User: The target is an I78 family peptidase inhibitor from Sphingomonas, possibly just one domain: MMKAFPLVALTLLACAPQPPLPGPAGKACSTARLGKLTGKVATVGLANEALKRSGATTSRAIGPGDAVTMDYRADRLNIHLDAKGNVDHFTCG
The starting nanobody is: QVQLQESGGGLVQPGGSLRLSCAASGSGFSLGRVGWYRQPPGKQREWVATILGDGKTYYADSVKGRFAISRDNAKNTVYLQMNDLKPEDTAVYYCNATNQYSLSWGQGTQVTVSS

Structure prediction before any mutation:
Amino acid sequence: MMKAFPLVALTLLACAPQPPLPGPAGKACSTARLGKLTGKVATVGLANEALKRSGATTSRAIGPGDAVTMDYRADRLNIHLDAKGNVDHFTCG
Amino acid sequence: QVQLQESGGGLVQPGGSLRLSCAASGSGFSLGRVGWYRQPPGKQREWVATILGDGKTYYADSVKGRFAISRDNAKNTVYLQMNDLKPEDTAVYYCNATNQYSLSWGQGTQVTVSS
């Protein structure tokens, strides 16, 4: 007497997007060498130069009143813009 | 990444009006700060107007009272209404924006104010 086993179809669930991981510990980000970039029009080229000088691995540009994530990334350069789109100041985080 | 496309430029007589549009494309985003700039023939690009994500607006002195910037967040579009146009307003007009923390610039639209 053989019992039939039901075939269970395995449905594949779509993978949810993973949240960004924090940057590696110990990566430096410094604003010390960025002073001469303040007041200039924020272009892609300026952002790349600021990233290089800061030692950070990523950057983000933040306009006044922009929504920003509440995460902290030790290796990220934040480029804060004024109303005219010029660089106002830099922070690391 | 955001792509910006300006439109609405053209030839207009002095005293006339134009409305420029800066339309953003892409998914999963909302525009932050959007600025309009212009580059007159043979001159450096100059700032014209800004609208912030919360709707606050700023204008260069040369356009105050004649230009109005506005946004439609449902369409991801920013407008520049230009009234009482003068020959010195002749320029290529560009928009730029922050979105998902990237800087983006449009390719520009020509505005020519001439008799």
């Amino acid at each position: 007497m053989m019992k039939a086993f039901p075939l269970v179809a395995l449905t594949l669930l779509a993978c949810a997007p993973q949240p960004p991981l924090p940057g590696p510990a110990g990566k430096a980000c410094s604003t010390a060498r960025l002073g001469k970039l303040t007041g200039k029009v924020a272009t892609v080229g300026l952002a790349n130069e600021a990233l290089k000088r800061s030692g950070a691995t990523t950057s983000r540009a933040i306009g006044p009143g922009d929504a920003v994530t509440m995460d902290y990334r030790a290796d990220r350069l934040n480029i804060h813009l004024d109303a005219k789109g010029n660089v106002d100041h830099f922070t690391c985080g | 990444q955001v792509q910006l496309q300006e439109s609405g430029g053209g030839l207009v007589q002095p005293g006339g009006s134009l409305r420029l549009s800066c339309a953003a494309s892409g998914s999963g985003f909302s525009l932050g700060r959007v600025g309009w700039y212009r580059q007159p023939p043979g001159k450096q690009r100059e700032w014209v107007a800004t609208i912030l994500g919360d709707g606050k607006t700023y204008y260069a002195d040369s356009v105050k009272g004649r230009f109005a910037i506005s946004r439609d967040n449902a369409k991801n579009t920013v407008y520049l209404q230009m009234n009482d146009l003068k020959p010195e307003d002749t320029a290529v007009y560009y928009c730029n924006a922050t979105n998902q923390y990237s800087l983006s610039w449009g390719q520009g639209t020509q505005v020519t104010v001439s008799s």
Where do they meet?

Expert: All structures and binding outcomes here are computed, and none comes from an assay. Numbering is sequential along each chain, with no antibody scheme.

The nanobody's CDR3 covers target A42, T43, R60, A61 and D66 through T69. CDR1 residue R33 hydrogen-bonds to target D66 and the backbone of A83 and K84. CDR2 rests on target P64 and A83, while framework residues reach V41 and K84. This design is the first baseline.

User: The first trial is Y101->W, in CDR3. What happens?

Expert: Predicted affinity is far lower. Y101 packs against target R60 and V68 and hydrogen-bonds to the backbone of A61, A67 and T69. Tryptophan yields no reliable complex, perhaps because its larger ring fits poorly.

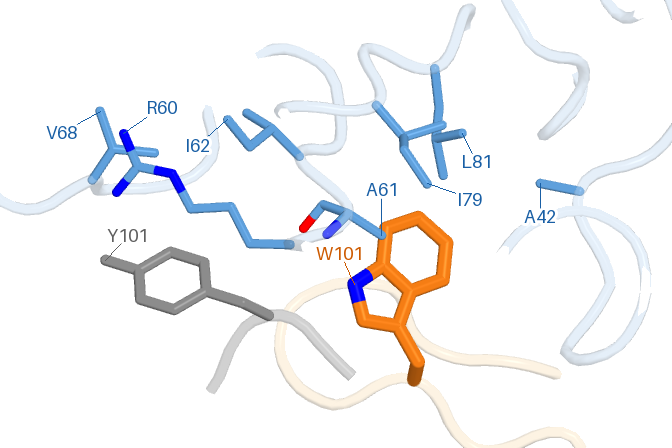
Y101->W overlaid on the earlier pose near target R60, A61 and V68, with the old side chain gray, the new one orange and target residues blue. In every panel, a dashed line is a polar contact in that particular model; a bond that most other predictions lack is treated as absent in the text.

User: What about Y58->K, in CDR2?

Expert: It is expected to hurt badly. The tyrosine rests on target A83, and with lysine the binder's placement becomes uncertain. A charged chain may suit that nonpolar contact poorly.

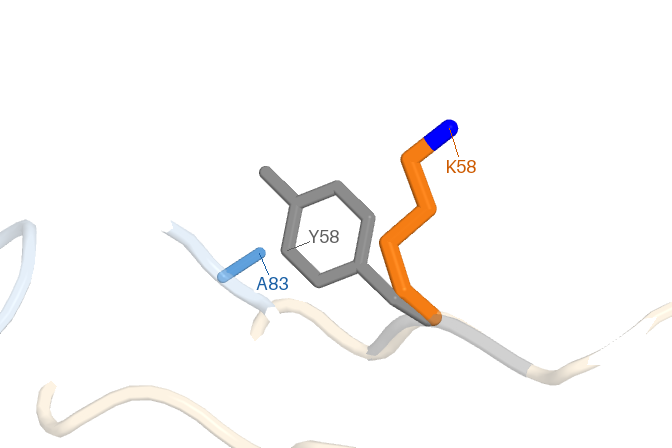
Y58->K overlaid on the earlier pose beside target A83.

User: And Y58->L?

Expert: Predicted affinity is essentially unchanged, so Y58 stays. Leucine also packs on target A83, suggesting that a nonpolar surface suffices. Binder L52, G53 and D54 gain contacts with target A83, P64 and G65 respectively, without net benefit.

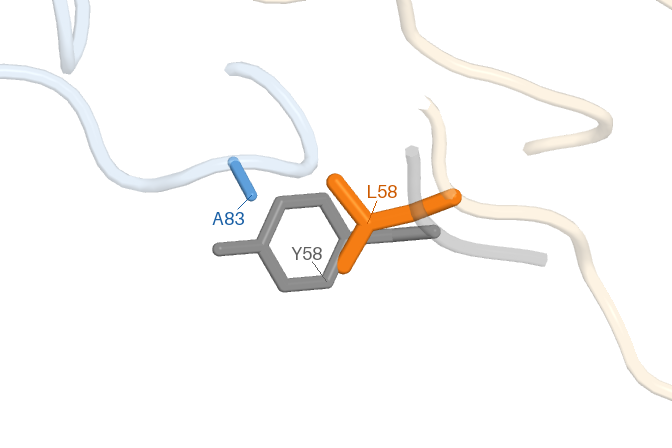
Y58->L beside target A83.

User: How does R33->Y fare in CDR1?

Expert: It is expected to make little difference, and R33 stays. Tyrosine keeps the backbone bond to target D66 and trades arginine's bonds to A83 and K84 for packing on A83 and G85 and a bond to G85's backbone. That may offset binder Y101 losing contacts with R60, A61 and V68.

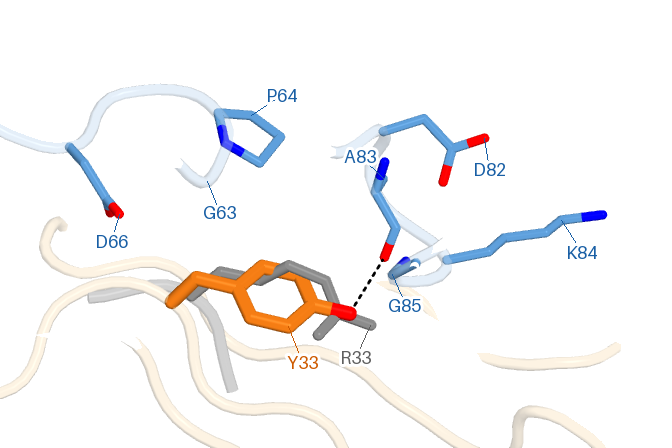
R33->Y with target D66, A83, K84 and G85.

User: What does Y101->M do?

Expert: It is predicted to diminish binding. No dependable pose emerges. Methionine has neither the ring nor the hydroxyl that tyrosine presents to the target around R60 and A67 to T69, and may offer nothing in exchange.

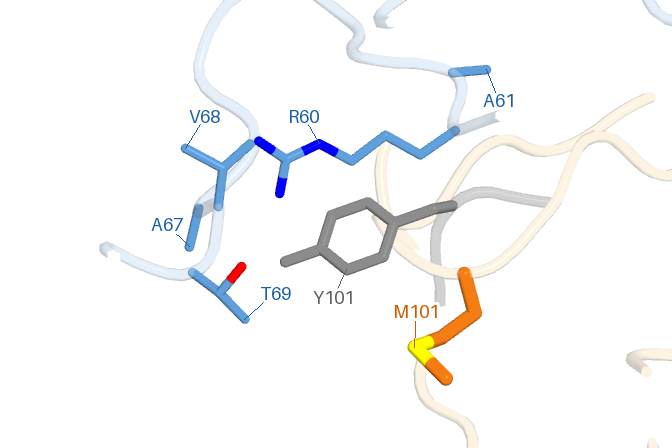
Y101->M near target R60, A61 and V68.

User: And R33->P?

Expert: Predicted affinity drops sharply, and the binding pose is unresolved. Proline lacks a backbone NH and cannot reach like arginine, so it plausibly disrupts the bonds to target D66, A83 and K84.

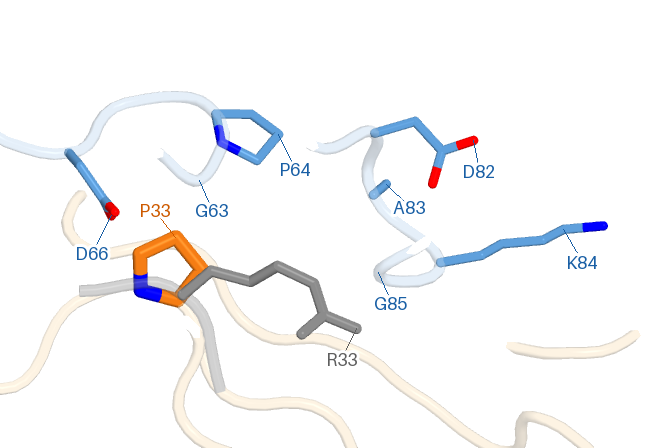
R33->P overlaid on the earlier pose near target D66, A83 and K84.

User: What about R33->Q?

Expert: This is expected to hurt. Glutamine keeps the D66 bond, touches target G63 and bonds to D82's backbone, but gives up A83 and K84. Binder Y101 also loses contacts with A61, V68 and T69, and the new contacts apparently fail to compensate.

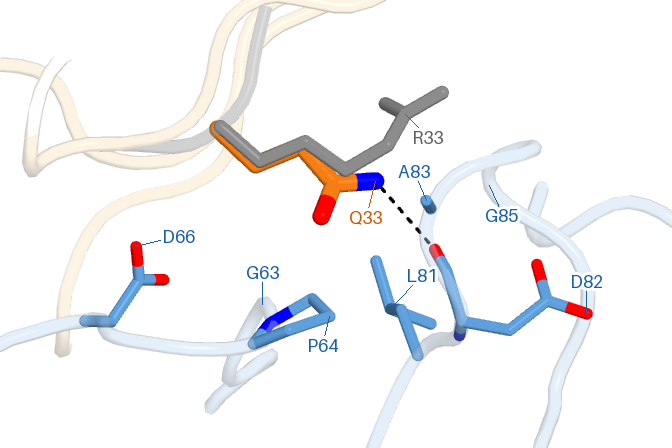
R33->Q with target G63, D66, D82 and A83.

User: How does Y101->D fare?

Expert: Predicted affinity is higher, and this becomes the baseline. Aspartate gives up tyrosine's contacts with target A61 and A67 to T69, but still packs on R60 and forms a salt bridge with it. That charge pairing, unavailable to tyrosine, tryptophan or methionine, is the likely gain.

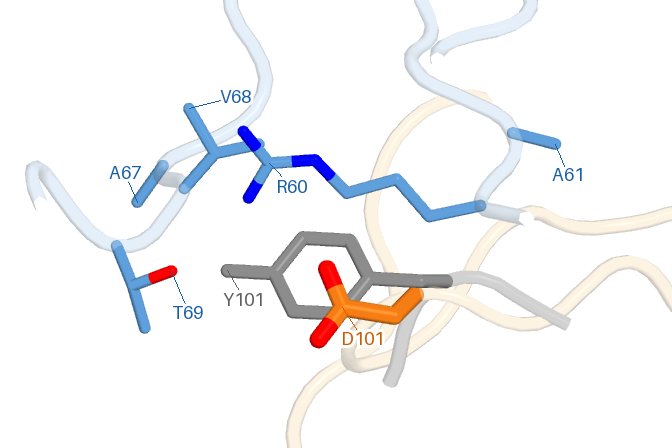
Y101->D with target R60, A61 and V68.

User: With D101 in place, what does L103->Y do in CDR3?

Expert: It is predicted to diminish binding greatly. Leucine packs on target A42. Tyrosine keeps that contact, bonds to A42's backbone and reaches A61 and L81. These added contacts do not explain the loss, though the ring may crowd the site.

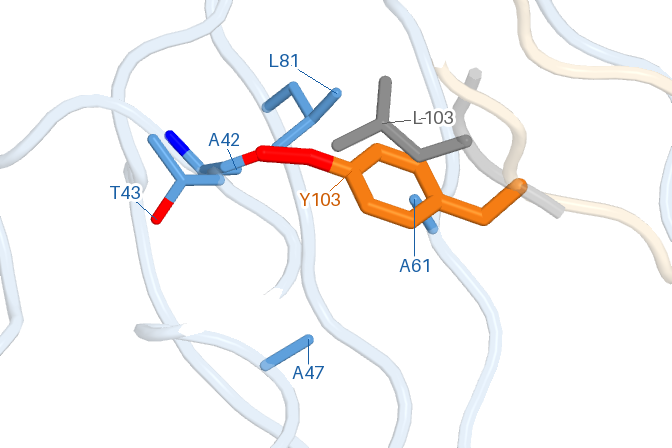
L103->Y with target A42, A61 and L81.

User: And R33->K?

Expert: Predicted affinity is much lower, with no trustworthy pose. Lysine keeps the charge, so charge alone seems insufficient. Arginine's broad guanidinium group may be better at bonding to the backbone of both target A83 and K84.

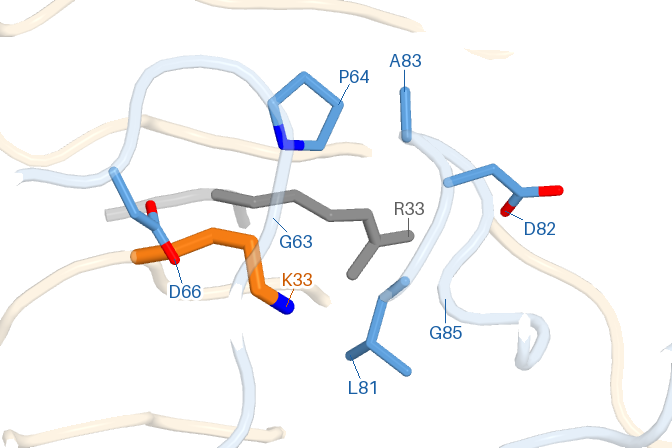
R33->K near target D66, D82 and A83.

User: What about T50->Y, in CDR2?

Expert: The substitution is expected to hurt severely. Threonine packs on target A83 and hydrogen-bonds to its backbone. Tyrosine leaves the complex poorly defined, possibly because it is too long for such close contact.

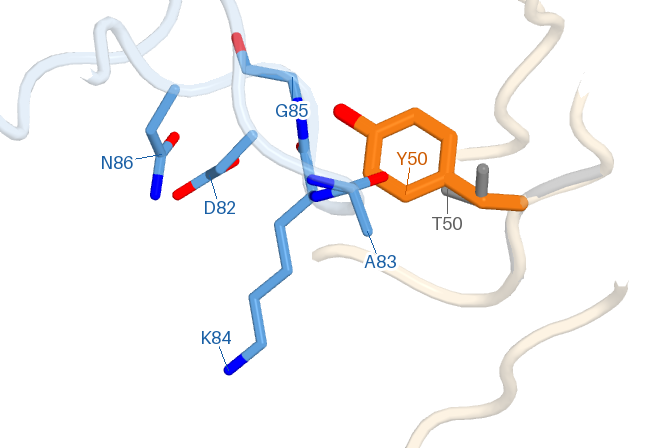
T50->Y overlaid on the earlier pose near target A83 and K84.

User: How about L52->W, also in CDR2?

Expert: Predicted affinity falls steeply. Leucine sits against target P64, whereas the tryptophan variant has no convincing pose. Aromatic rings often stack well on proline, but room may be lacking here.

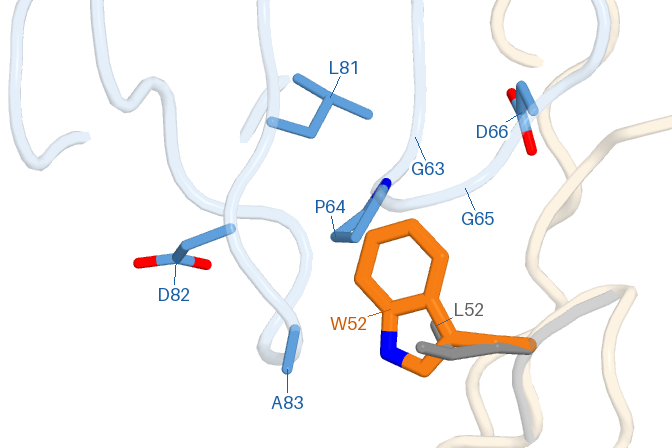
L52->W overlaid on the earlier pose near target P64, D66 and A83.

User: And L52->Y?

Expert: This too is predicted to diminish binding greatly. No reliable arrangement replaces leucine's packing on target P64, again suggesting limited space.

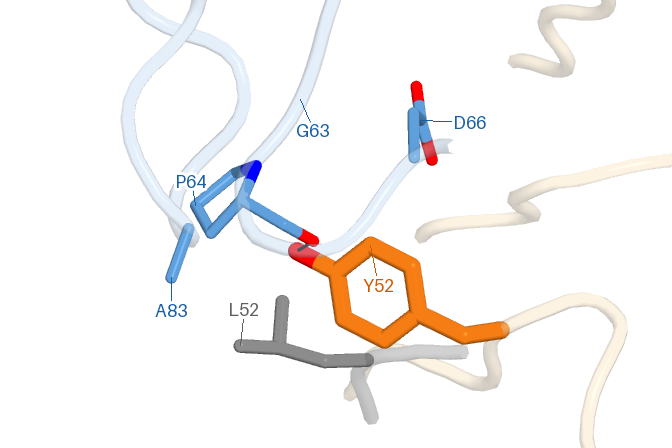
L52->Y near target G63, P64 and A83.

User: What happens with G32->Y, in CDR1?

Expert: It is expected to hurt considerably. Glycine only grazes target D66, and the variant's placement is uncertain. That slight contact explains little, but a ring might disturb the loop carrying binder R33.

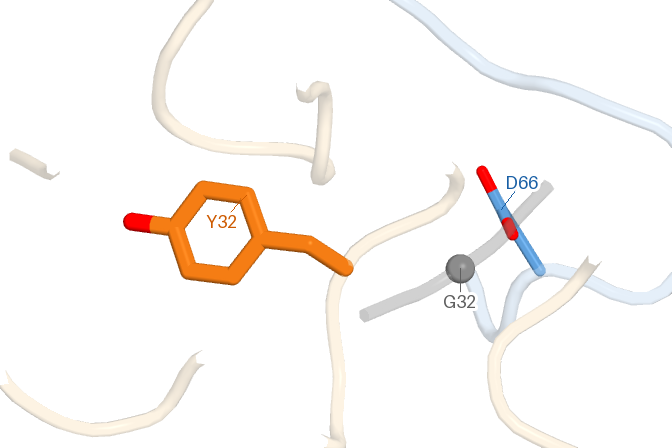
G32->Y beside target D66.

User: What does L52->T do?

Expert: It is predicted to boost binding, and joins D101 in the baseline. Threonine keeps the packing on target P64, while binder G53 gains a backbone-to-backbone bond with P64 and binder D54 packs on G65. A smaller residue may let CDR2 settle closer. However, both contacts also appear with Y58->L, so they cannot be the whole explanation.

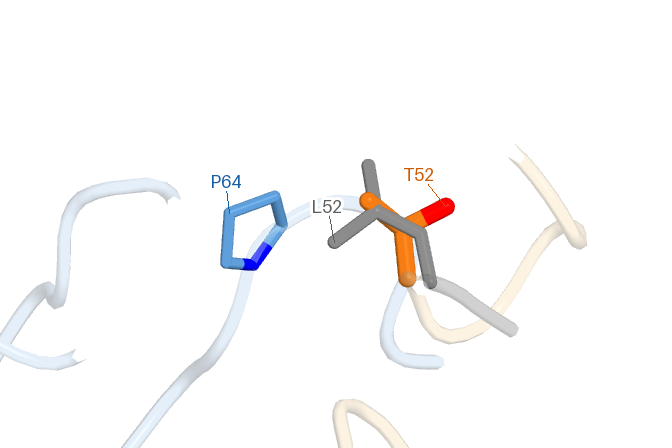
L52->T beside target P64.

User: And next door, G53->S?

Expert: Predicted affinity is lower. Serine bonds to target D66 but loses glycine's backbone bond with P64. Binder D54 also leaves G65, and D101 no longer packs on R60. Glycine's flexibility may be what lets this loop fit.

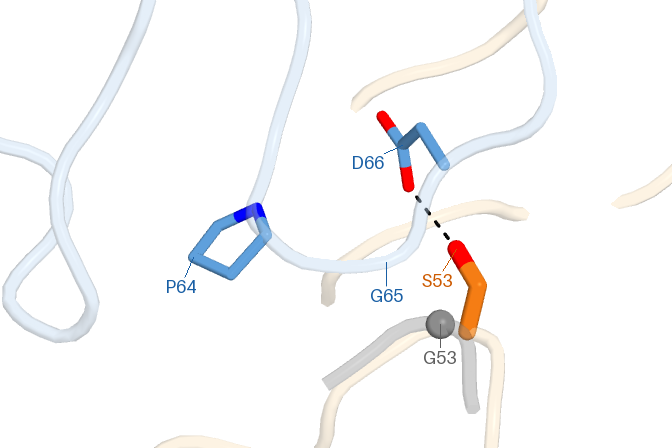
G53->S with target P64, G65 and D66.

User: How does L103->F fare?

Expert: It is expected to hurt a great deal. Phenylalanine keeps leucine's contacts in this baseline, target A42 and T43, and adds V44, A47 and A61. However, binder R33 loses its bond to K84, and D101 its packing on R60. As with tyrosine, the ring may push the binder out of position.

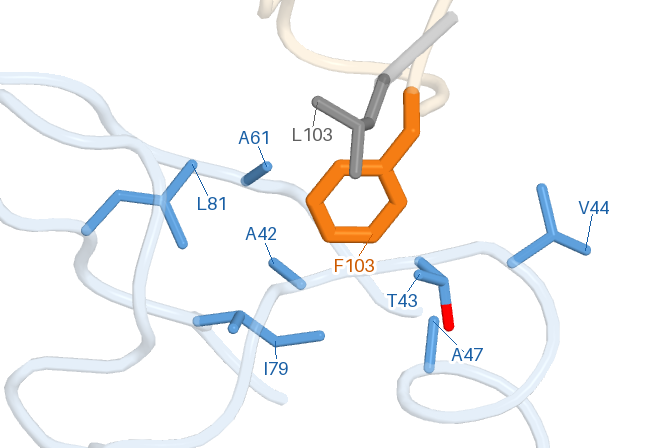
L103->F with target A42, T43, V44, A47 and A61.

User: Which design is best overall?

Expert: The one carrying L52->T/Y101->D: QVQLQESGGGLVQPGGSLRLSCAASGSGFSLGRVGWYRQPPGKQREWVATITGDGKTYYADSVKGRFAISRDNAKNTVYLQMNDLKPEDTAVYYCNATNQDSLSWGQGTQVTVSS
Its predicted affinity is far higher than the starting design's, with moderate confidence in the interface. In this model D101 packs on target R60 without a clear salt bridge, so that pairing remains tentative.

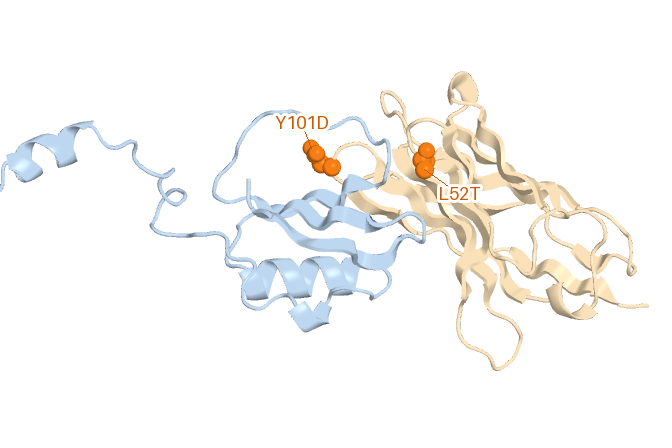
The whole final complex, with the target pale blue, the binder pale orange and the changed side chains as orange spheres.

User: What does this target want from a binder?

Expert: The predictions favor compact side chains and bonds to the target's exposed backbone. Binder R33 ties together target D66, A83 and K84, and only tyrosine matches it among the replacements tried. An acidic residue at binder 101 suits target R60. Small T52 and flexible G53 fit against P64, T50 bonds to A83, and leucine at 103 suits A42 and T43. Position 58 takes tyrosine or leucine against A83. Binder Y37, W47, T98 and W105 also contribute contacts but remain untested.

The predictions argue against aromatic rings at binder 32, 50, 52 and 103, tryptophan or methionine at 101, lysine at 58, serine at 53, and proline, glutamine or lysine at 33. Extra local contacts count for little when the rest of the interface loosens.